The starting design is a nanobody against a 2'-5' RNA ligase superfamily protein from Paenibacillus.

Target sequence: MYAVEFFFEESFEQYVKGIWKGLHDEKITSNMYEISEIRPHITVAVYNDIPDLEMYFTRFNSFFKDVSELEIKFDVLASFPTSGTLFIDPTVTEGLIKLHKQFHKEFEDLLEFANQYYIPNNWDPHCTVAIRLNSELMIEAMKYCYQDFTPHKSKIVEVGLVKLGFKSNKCISSPTIMSNVFKALS

Starting design: QVQLVESGGGLVQAGGSLRLSCAASGFTVSDNPMGWYRQAPGKQRELVAAISDRGYIKYGDSVKGRFTISRGNAKNTVYLQMNSLSVEDTAVYYCARTPNPFDRDVYSFFSEYWGQGTQVTVSS

The two are predicted to dock like this:
């Protein structure tokens, strides 16, 4: 299983990692904190398989090599109640939606492998804070985040292809197997 | 070692009822997404009912109001109560720990495991 993920400036990356560690230290949840090699991200696509991974690397690099950084703003805490996901919700800009549509247009031949929650018109972009929370833990996690939550302006500066590793019925690792640094805004 | 063992299948007349059971070992059913799927001859496997690790329930459109999924936590077992059965319900029924149909984040996915299936045959 593979995911295409957008990554942020270091300051926001460290801010989200601080939340993951804080939830662990308060004994609310360790689910994000314990995944090895995971980075704070927005997931752009999920594929259950990529048949020709070497060809995909070439196409991935070619698509992203000329992409510029995107400004992004985070000031909303939200949840997916049915999956128990707590996340920081970005302002959805025309630039973000356009890049997502262009990516999926370029890779439409992989649509049969794609998870439907990450394709155009179904996509709710989010930066995950916690997963698999029940109702009581969702309330506790939200309350923790409310204590020191600050609005952030950041940039999407990098994209990665990650290969998710699963063991004992859960994700245990998220190594980035290829990445592209976006062009700085002038 | 993960195991899923289905039971309770068989032959039933149309309008009748069956209760399928799925005994799990090697993991706790209350902490995992569980589901019932079915496959009729010449058709693709389809969702019948799913219950998330959080207790959210989803039914296939053709079985809504007739079928009920539940968990027996003391017996580490998942059940499918099937009422008002028709010939169209004839299939092999599979118990599974599968990707939760409510998962909105890829990092919350569970690894798949499928039982061997139990035959349900509905006669007119």
């Amino acid at each position: 299983m593979y995911a295409v993920e957008f990554f942020f400036e270091e300051s926001f990356e460290q801010y989200v990692k601080g939340i993951w560690k804080g939830l662990h230290d308060e004994k609310i949840t360790s689910n994000m904190y314990e995944i090895s090699e995971i980075r704070p991200h927005i997931t752009v696509a999920v594929y259950n398989d990529i048949p020709d991974l070497e060809m995909y690397f070439t196409r991935f690099n070619s698509f992203f090599k000329d992409v510029s950084e995107l400004e992004i703003k985070f000031d909303v805490l939200a949840s997916f109640p049915t999956s128990g996901t707590l996340f920081i919700d970005p302002t959805v800009t025309e630039g973000l939606i356009k890049l997502h549509k262009q990516f999926h247009k370029e890779f439409e031949d992989l649509l049969e492998f794609a998870n439907q929650y990450y394709i155009p018109n179904n996509w709710d972009p989010h930066c995950t804070v916690a997963i698999r929370l029940n109702s009581e833990l969702m309330i506790e996690a939200m309350k923790y985040c409310y204590q020191d939550f600050t609005p952030h302006k950041s940039k999407i500066v990098e994209v990665g292809l990650v290969k998710l590793g699963f063991k004992s019925n859960k994700c245990i690792s998220s190594p980035t197997i290829m990445s592209n640094v976006f062009k700085a805004l002038s | 070692q993960v195991q899923l063992v289905e039971s309770g299948g068989g032959l039933v007349q149309a309008g009748g009822s069956l209760r399928l059971s799925c005994a799990a070992s090697g993991f706790t059913v209350s902490d995992n997404p569980m589901g019932w799927y079915r496959q009729a001859p010449g058709k693709q496997r389809e969702l019948v009912a799913a219950i998330s690790d959080r207790g959210y329930i989803k039914y296939g459109d053709s079985v809504k109001g007739r079928f009920t999924i539940s968990r027996g936590n003391a017996k580490n077992t998942v059940y499918l109560q099937m009422n008002s059965l028709s010939v169209e319900d004839t299939a092999v029924y599979y118990c599974a720990r599968t990707p939760n149909p409510f998962d909105r984040d890829v990092y919350s996915f569970f690894s798949e495991y499928w039982g061997q299936g139990t035959q349900v045959t509905v006669s007119s």

The binder sits mainly on its CDR3 loop, while CDR2 meets the target around Thr82. Numbering is sequential along each chain. All structures and binding effects are computed predictions, not measurements. Each design is built from and compared with the reference, the best design so far. Substituted residues are always the binder's, and their contact partners the target's.

## Design 1

Binder Arg104 touches target Phe80, Tyr117 and Asp124, while Tyr107 hydrogen-bonds to Glu5 and Ser174. Do proline in place of Arg104 and leucine in place of Tyr107 tighten or loosen the modelled complex?

They loosen it greatly, and no reliable pose emerges. Proline may distort the loop, but the two effects cannot be separated.

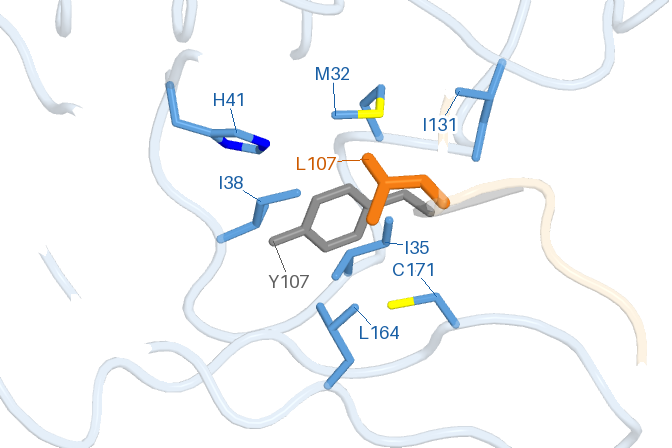
Leucine (orange) in place of Tyr107 (gray), with target residues including Ile35, Ile38 and His41 in blue. In every panel, a dashed line is a polar contact in that particular model; the text counts only contacts that most of the models share.

## Design 2

Binder Asp53 has no steady partner, and Ser108 meets target Ile131 and Arg132. What is the verdict on glutamate in place of Asp53 with arginine in place of Ser108: tighter, looser or the same?

Much looser, the model predicts, with no dependable placement. Arginine may crowd or repel target Arg132.

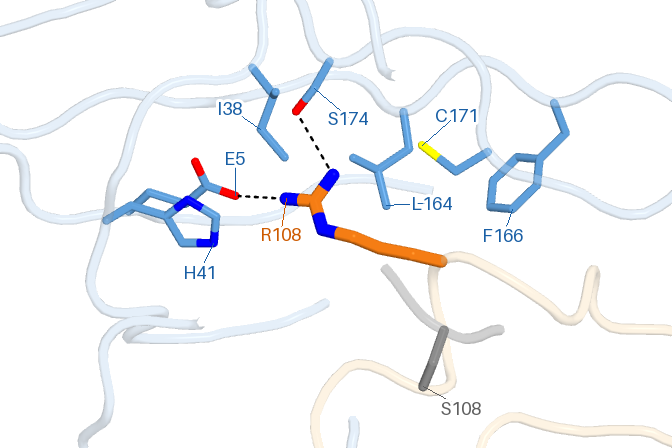
Arginine in place of Ser108, with target Glu5, His41 and Phe166.

## Design 3

Binder Arg54 hydrogen-bonds to the backbone of target Pro81 and Leu133. With leucine in place of Arg54, would the binder hold more firmly?

Yes, a firmer hold is predicted, and this becomes the reference. Leucine rests against target Ser83, Leu133 and Asn134, which may suit an uncharged side chain.

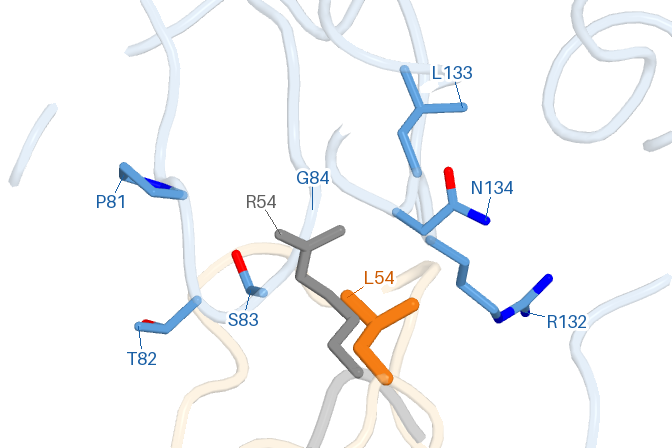
Leucine in place of Arg54, with target Ser83, Leu133 and Asn134.

## Design 4

Binder Leu54 has those three contacts, and Phe109 touches target Met1. Do tyrosine in place of Leu54 and histidine in place of Phe109 tighten or loosen the modelled complex?

They tighten it, and both carry forward. Tyr54 hydrogen-bonds to target Thr82's backbone and lies against Arg132, which gains a salt bridge from binder Asp53. His109 touches target Phe166 and bonds backbone to backbone with Asn169. These gains apparently outweigh two hydrogen bonds lost by binder Asp105, though neither substitution earns separate credit.

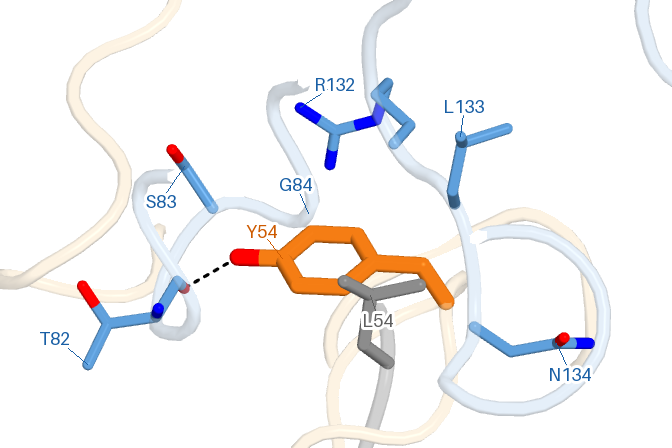
Tyrosine in place of Leu54, with target Thr82, Ser83 and Arg132.

## Design 5

Binder Val106 nestles against target Val46 and Leu164. Is binding tighter, looser or the same with isoleucine in place of Val106?

Tighter, by prediction, making this the reference. Isoleucine keeps both partners, and binder His109 now reaches target Met1. The extra carbon probably fills the hydrophobic space better.

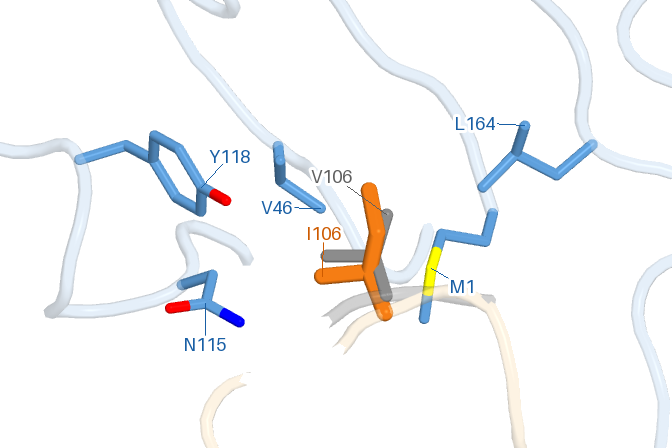
Isoleucine in place of Val106, with target Val46 and Leu164.

## Design 6

Binder Phe110 lies against target Arg132 and Asn169. Would asparagine in place of Phe110 give a firmer hold?

No, the predicted hold is far weaker. Asparagine only grazes Asn169, and neighbouring binder residues lose packing, suggesting that the ring braces the loop.

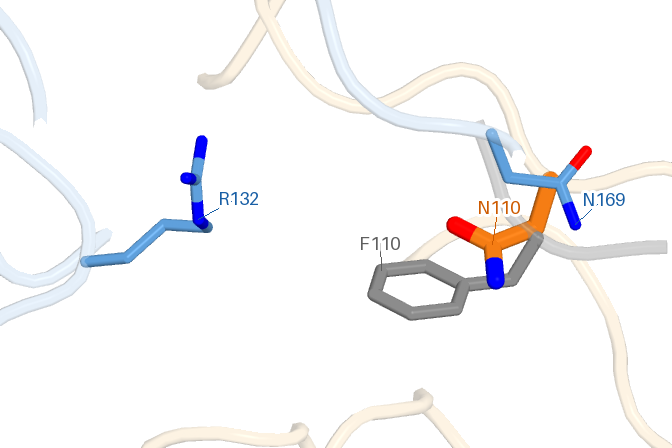
Asparagine in place of Phe110, with target Arg132 and Asn169.

## Design 7

Binder Tyr54 covers target Thr82, Ser83, Gly84 and Arg132. Does arginine in place of Tyr54 tighten or loosen the modelled complex?

It loosens it greatly. Arginine recovers its original hydrogen bonds, but binder Asp53, Asp103 and Asp105 all lose salt bridges to target Arg132. A second positive charge plausibly disrupts that cluster.

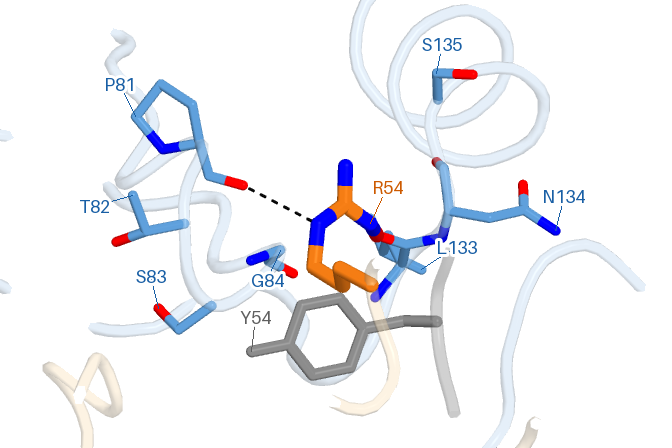
Arginine in place of Tyr54, with target Pro81, Gly84 and Leu133.

## Design 8

Binder His109 contacts target Met1, Phe166 and Asn169. What is the verdict on glycine in place of His109?

Predicted binding is looser. The backbone bond to Asn169 survives but the packing disappears, so the side chain itself seems to contribute.

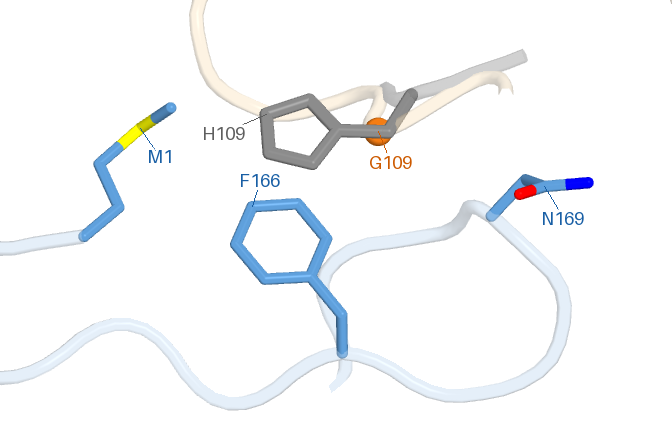
Glycine in place of His109, with target Met1, Phe166 and Asn169.

## Design 9

Binder Asp53 and Tyr54 both engage target Arg132. With tyrosine in place of Asp53 and serine in place of Tyr54, would the binder grip more firmly?

No, far less firmly in the model, and the pose shifts. Tyr53 touches target Ser83 and Arg132, and Ser54 bonds to Pro81's backbone. Losing the salt bridges from binder Asp53 and Asp103 may explain the drop.

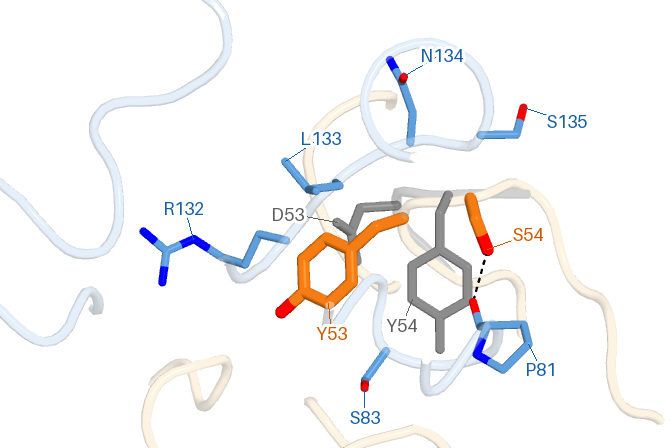
Tyrosine in place of Asp53 and serine in place of Tyr54, with target Pro81 and Arg132 and the old binder overlaid on the new pose.

## Design 10

Binder Tyr54 spans the target's Thr82 loop and Arg132. Does aspartate in place of Tyr54 tighten or loosen the modelled complex?

It loosens it sharply, leaving no trustworthy pose. A short acid probably cannot replace the ring's packing, even near a positive residue.

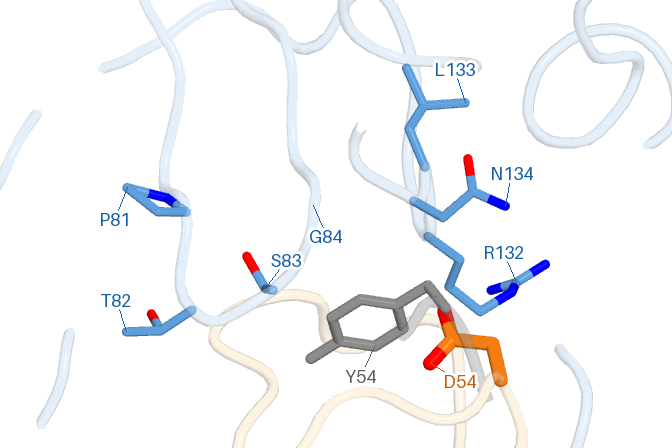
Aspartate in place of Tyr54, with target Thr82 and Arg132.

## Design 11

Binder Arg104 runs along target Phe80 and Tyr117 and forms a salt bridge with Asp124. Is binding tighter, looser or the same with serine in place of Arg104?

Much looser, as computed, and no convincing pose is found. Serine presumably lacks the reach and charge for this site.

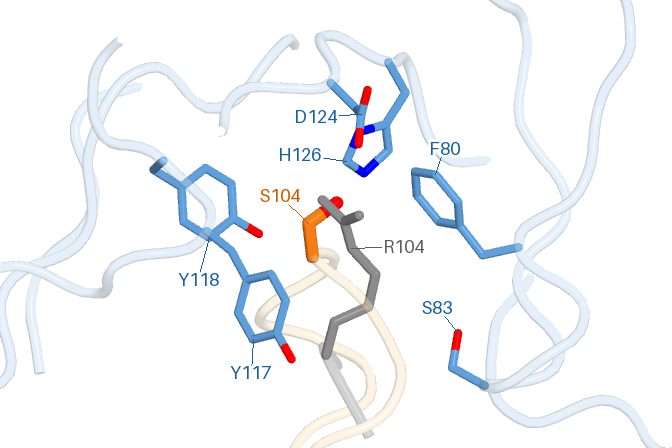
Serine in place of Arg104, with target Phe80, Tyr117 and Asp124.

## Design 12

Binder Tyr54 touches target Arg132, while Asp105 pairs with its charge and contacts Ile131. Would arginine in place of Tyr54 and glutamate in place of Asp105 strengthen the hold?

No, the predicted hold is much weaker. Arg54 bonds to target Leu133's backbone, and Glu105 touches Arg132 without a salt bridge. Arg54 alone is already costly, so glutamate's share is unclear.

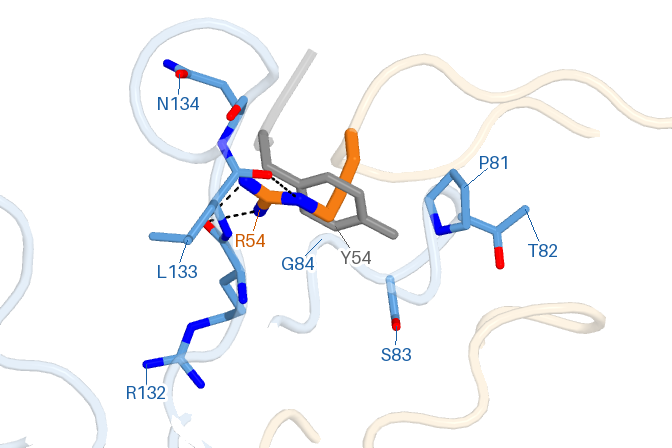
Arginine in place of Tyr54, with target Ser83, Arg132 and Leu133.

## Design 13

Binder Asp103 forms a salt bridge with target Arg132. Does serine in place of Asp103 tighten or loosen the modelled complex?

It loosens it. Serine touches target Ser83 instead, apparently a poor exchange for the charge pair.

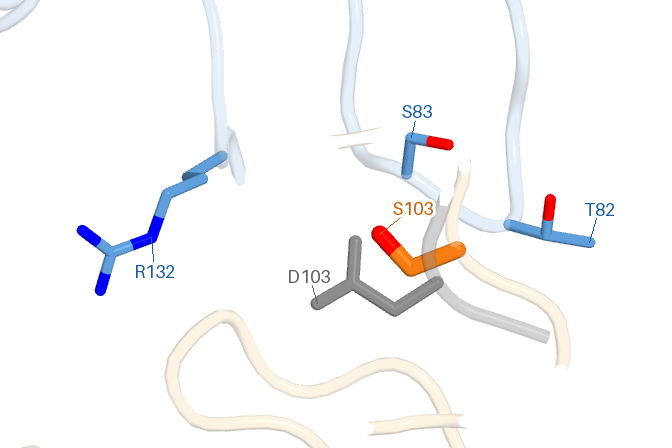
Serine in place of Asp103, with target Ser83 and Arg132.

## Design 14

Binder Arg104 meets target Phe80, Tyr117 and Asp124. What is the verdict on isoleucine in place of Arg104?

Predicted binding is far looser. Isoleucine still touches both rings but cannot pair with Asp124, which suggests that the charge matters.

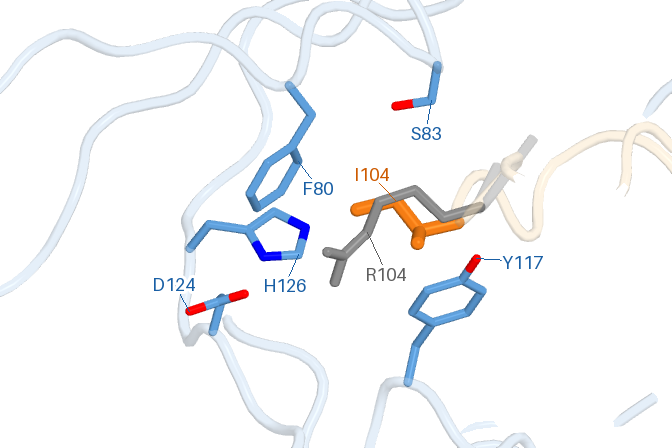
Isoleucine in place of Arg104, with target Phe80, Tyr117 and Asp124.

## Design 15

Binder Ile106 contacts target Val46 and Leu164, and Ser108 hydrogen-bonds to Arg132. With methionine in place of Ile106 and valine in place of Ser108, would the binder hold more firmly?

No, less firmly in the model. Methionine adds target Ala3 to its contacts, while valine touches Arg132 without the hydrogen bond. The missing hydroxyl may matter, though either substitution could be responsible.

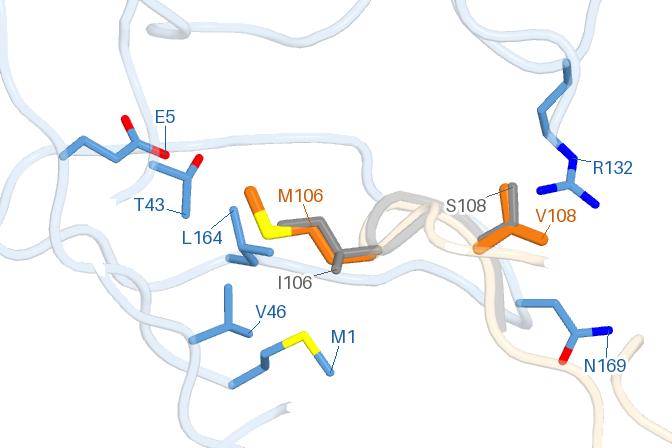
Methionine in place of Ile106 and valine in place of Ser108, with target Val46, Arg132 and Leu164.

## Design 16

Binder Ser108 and Phe110 both contact target Arg132. Do histidine in place of Ser108 and glutamine in place of Phe110 tighten or loosen the modelled complex?

They loosen it. Histidine touches Arg132 without hydrogen-bonding, and glutamine finds no lasting partner. Both losses may contribute.

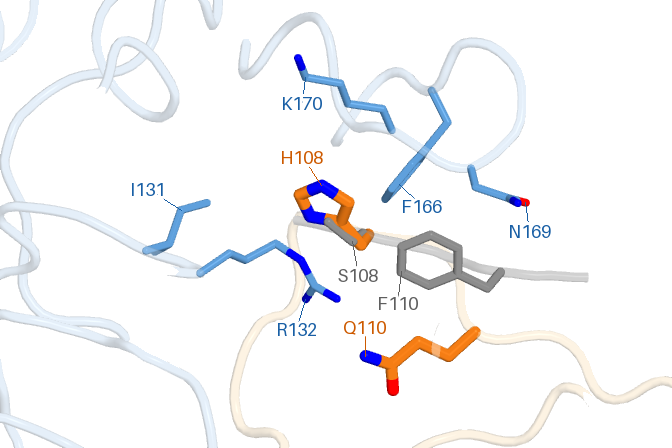
Histidine in place of Ser108 and glutamine in place of Phe110, with target Arg132 and Asn169.

## Design 17

Binder Tyr107 sits among target Ile35, Ile38, Ile131, Leu164 and Cys171 and hydrogen-bonds to His41. Is binding tighter, looser or the same with leucine in place of Tyr107?

Looser, by prediction. Leucine gains target Met32 but loses Ile35, Ile38 and His41, probably because it is shorter and lacks a hydroxyl.

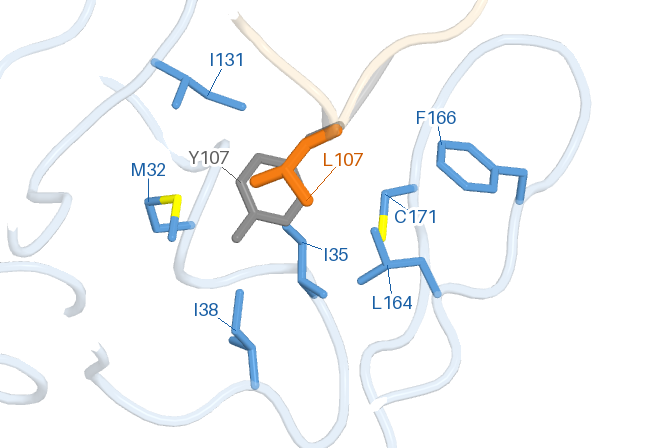
Leucine in place of Tyr107, with target Met32, Ile35 and Ile38.

## What the target favors

Design 5 is the overall best, carrying tyrosine in place of Arg54, isoleucine in place of Val106 and histidine in place of Phe109. Its predicted binding is far better than the starting design's, with moderate confidence in the interface.

Final design: QVQLVESGGGLVQAGGSLRLSCAASGFTVSDNPMGWYRQAPGKQRELVAAISDYGYIKYGDSVKGRFTISRGNAKNTVYLQMNSLSVEDTAVYYCARTPNPFDRDIYSHFSEYWGQGTQVTVSS

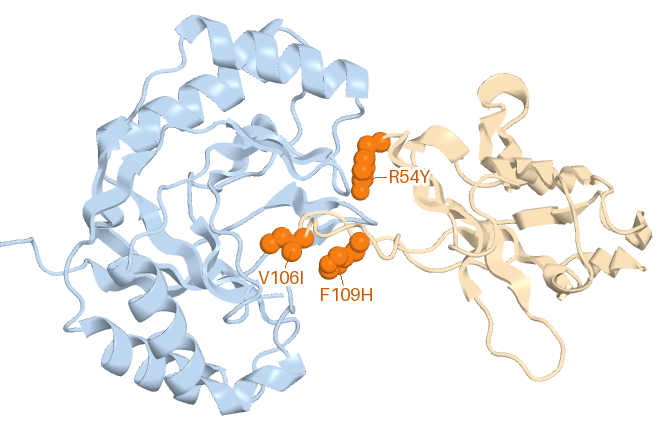
The final complex, with the target pale blue, the binder pale orange and the substituted side chains as orange spheres.

The predictions favor a binder that surrounds target Arg132, with aspartates at 53, 103 and 105, a small hydrogen-bonding residue at 108 and aromatic rings at 54 and 110. Positions 53, 105 and 108 are less certain, since they change only in paired substitutions. Elsewhere, the favored binder has Arg104 to pair with target Asp124, Ile106 against target Val46 and Leu164, Tyr107 in the hydrophobic pocket beside target His41, and a side chain at 109 that reaches target Met1 and Phe166.

The predictions disfavor arginine or aspartate at binder position 54, removing the charge at 103 or 104, and trading the rings at 107, 109 or 110 for smaller residues.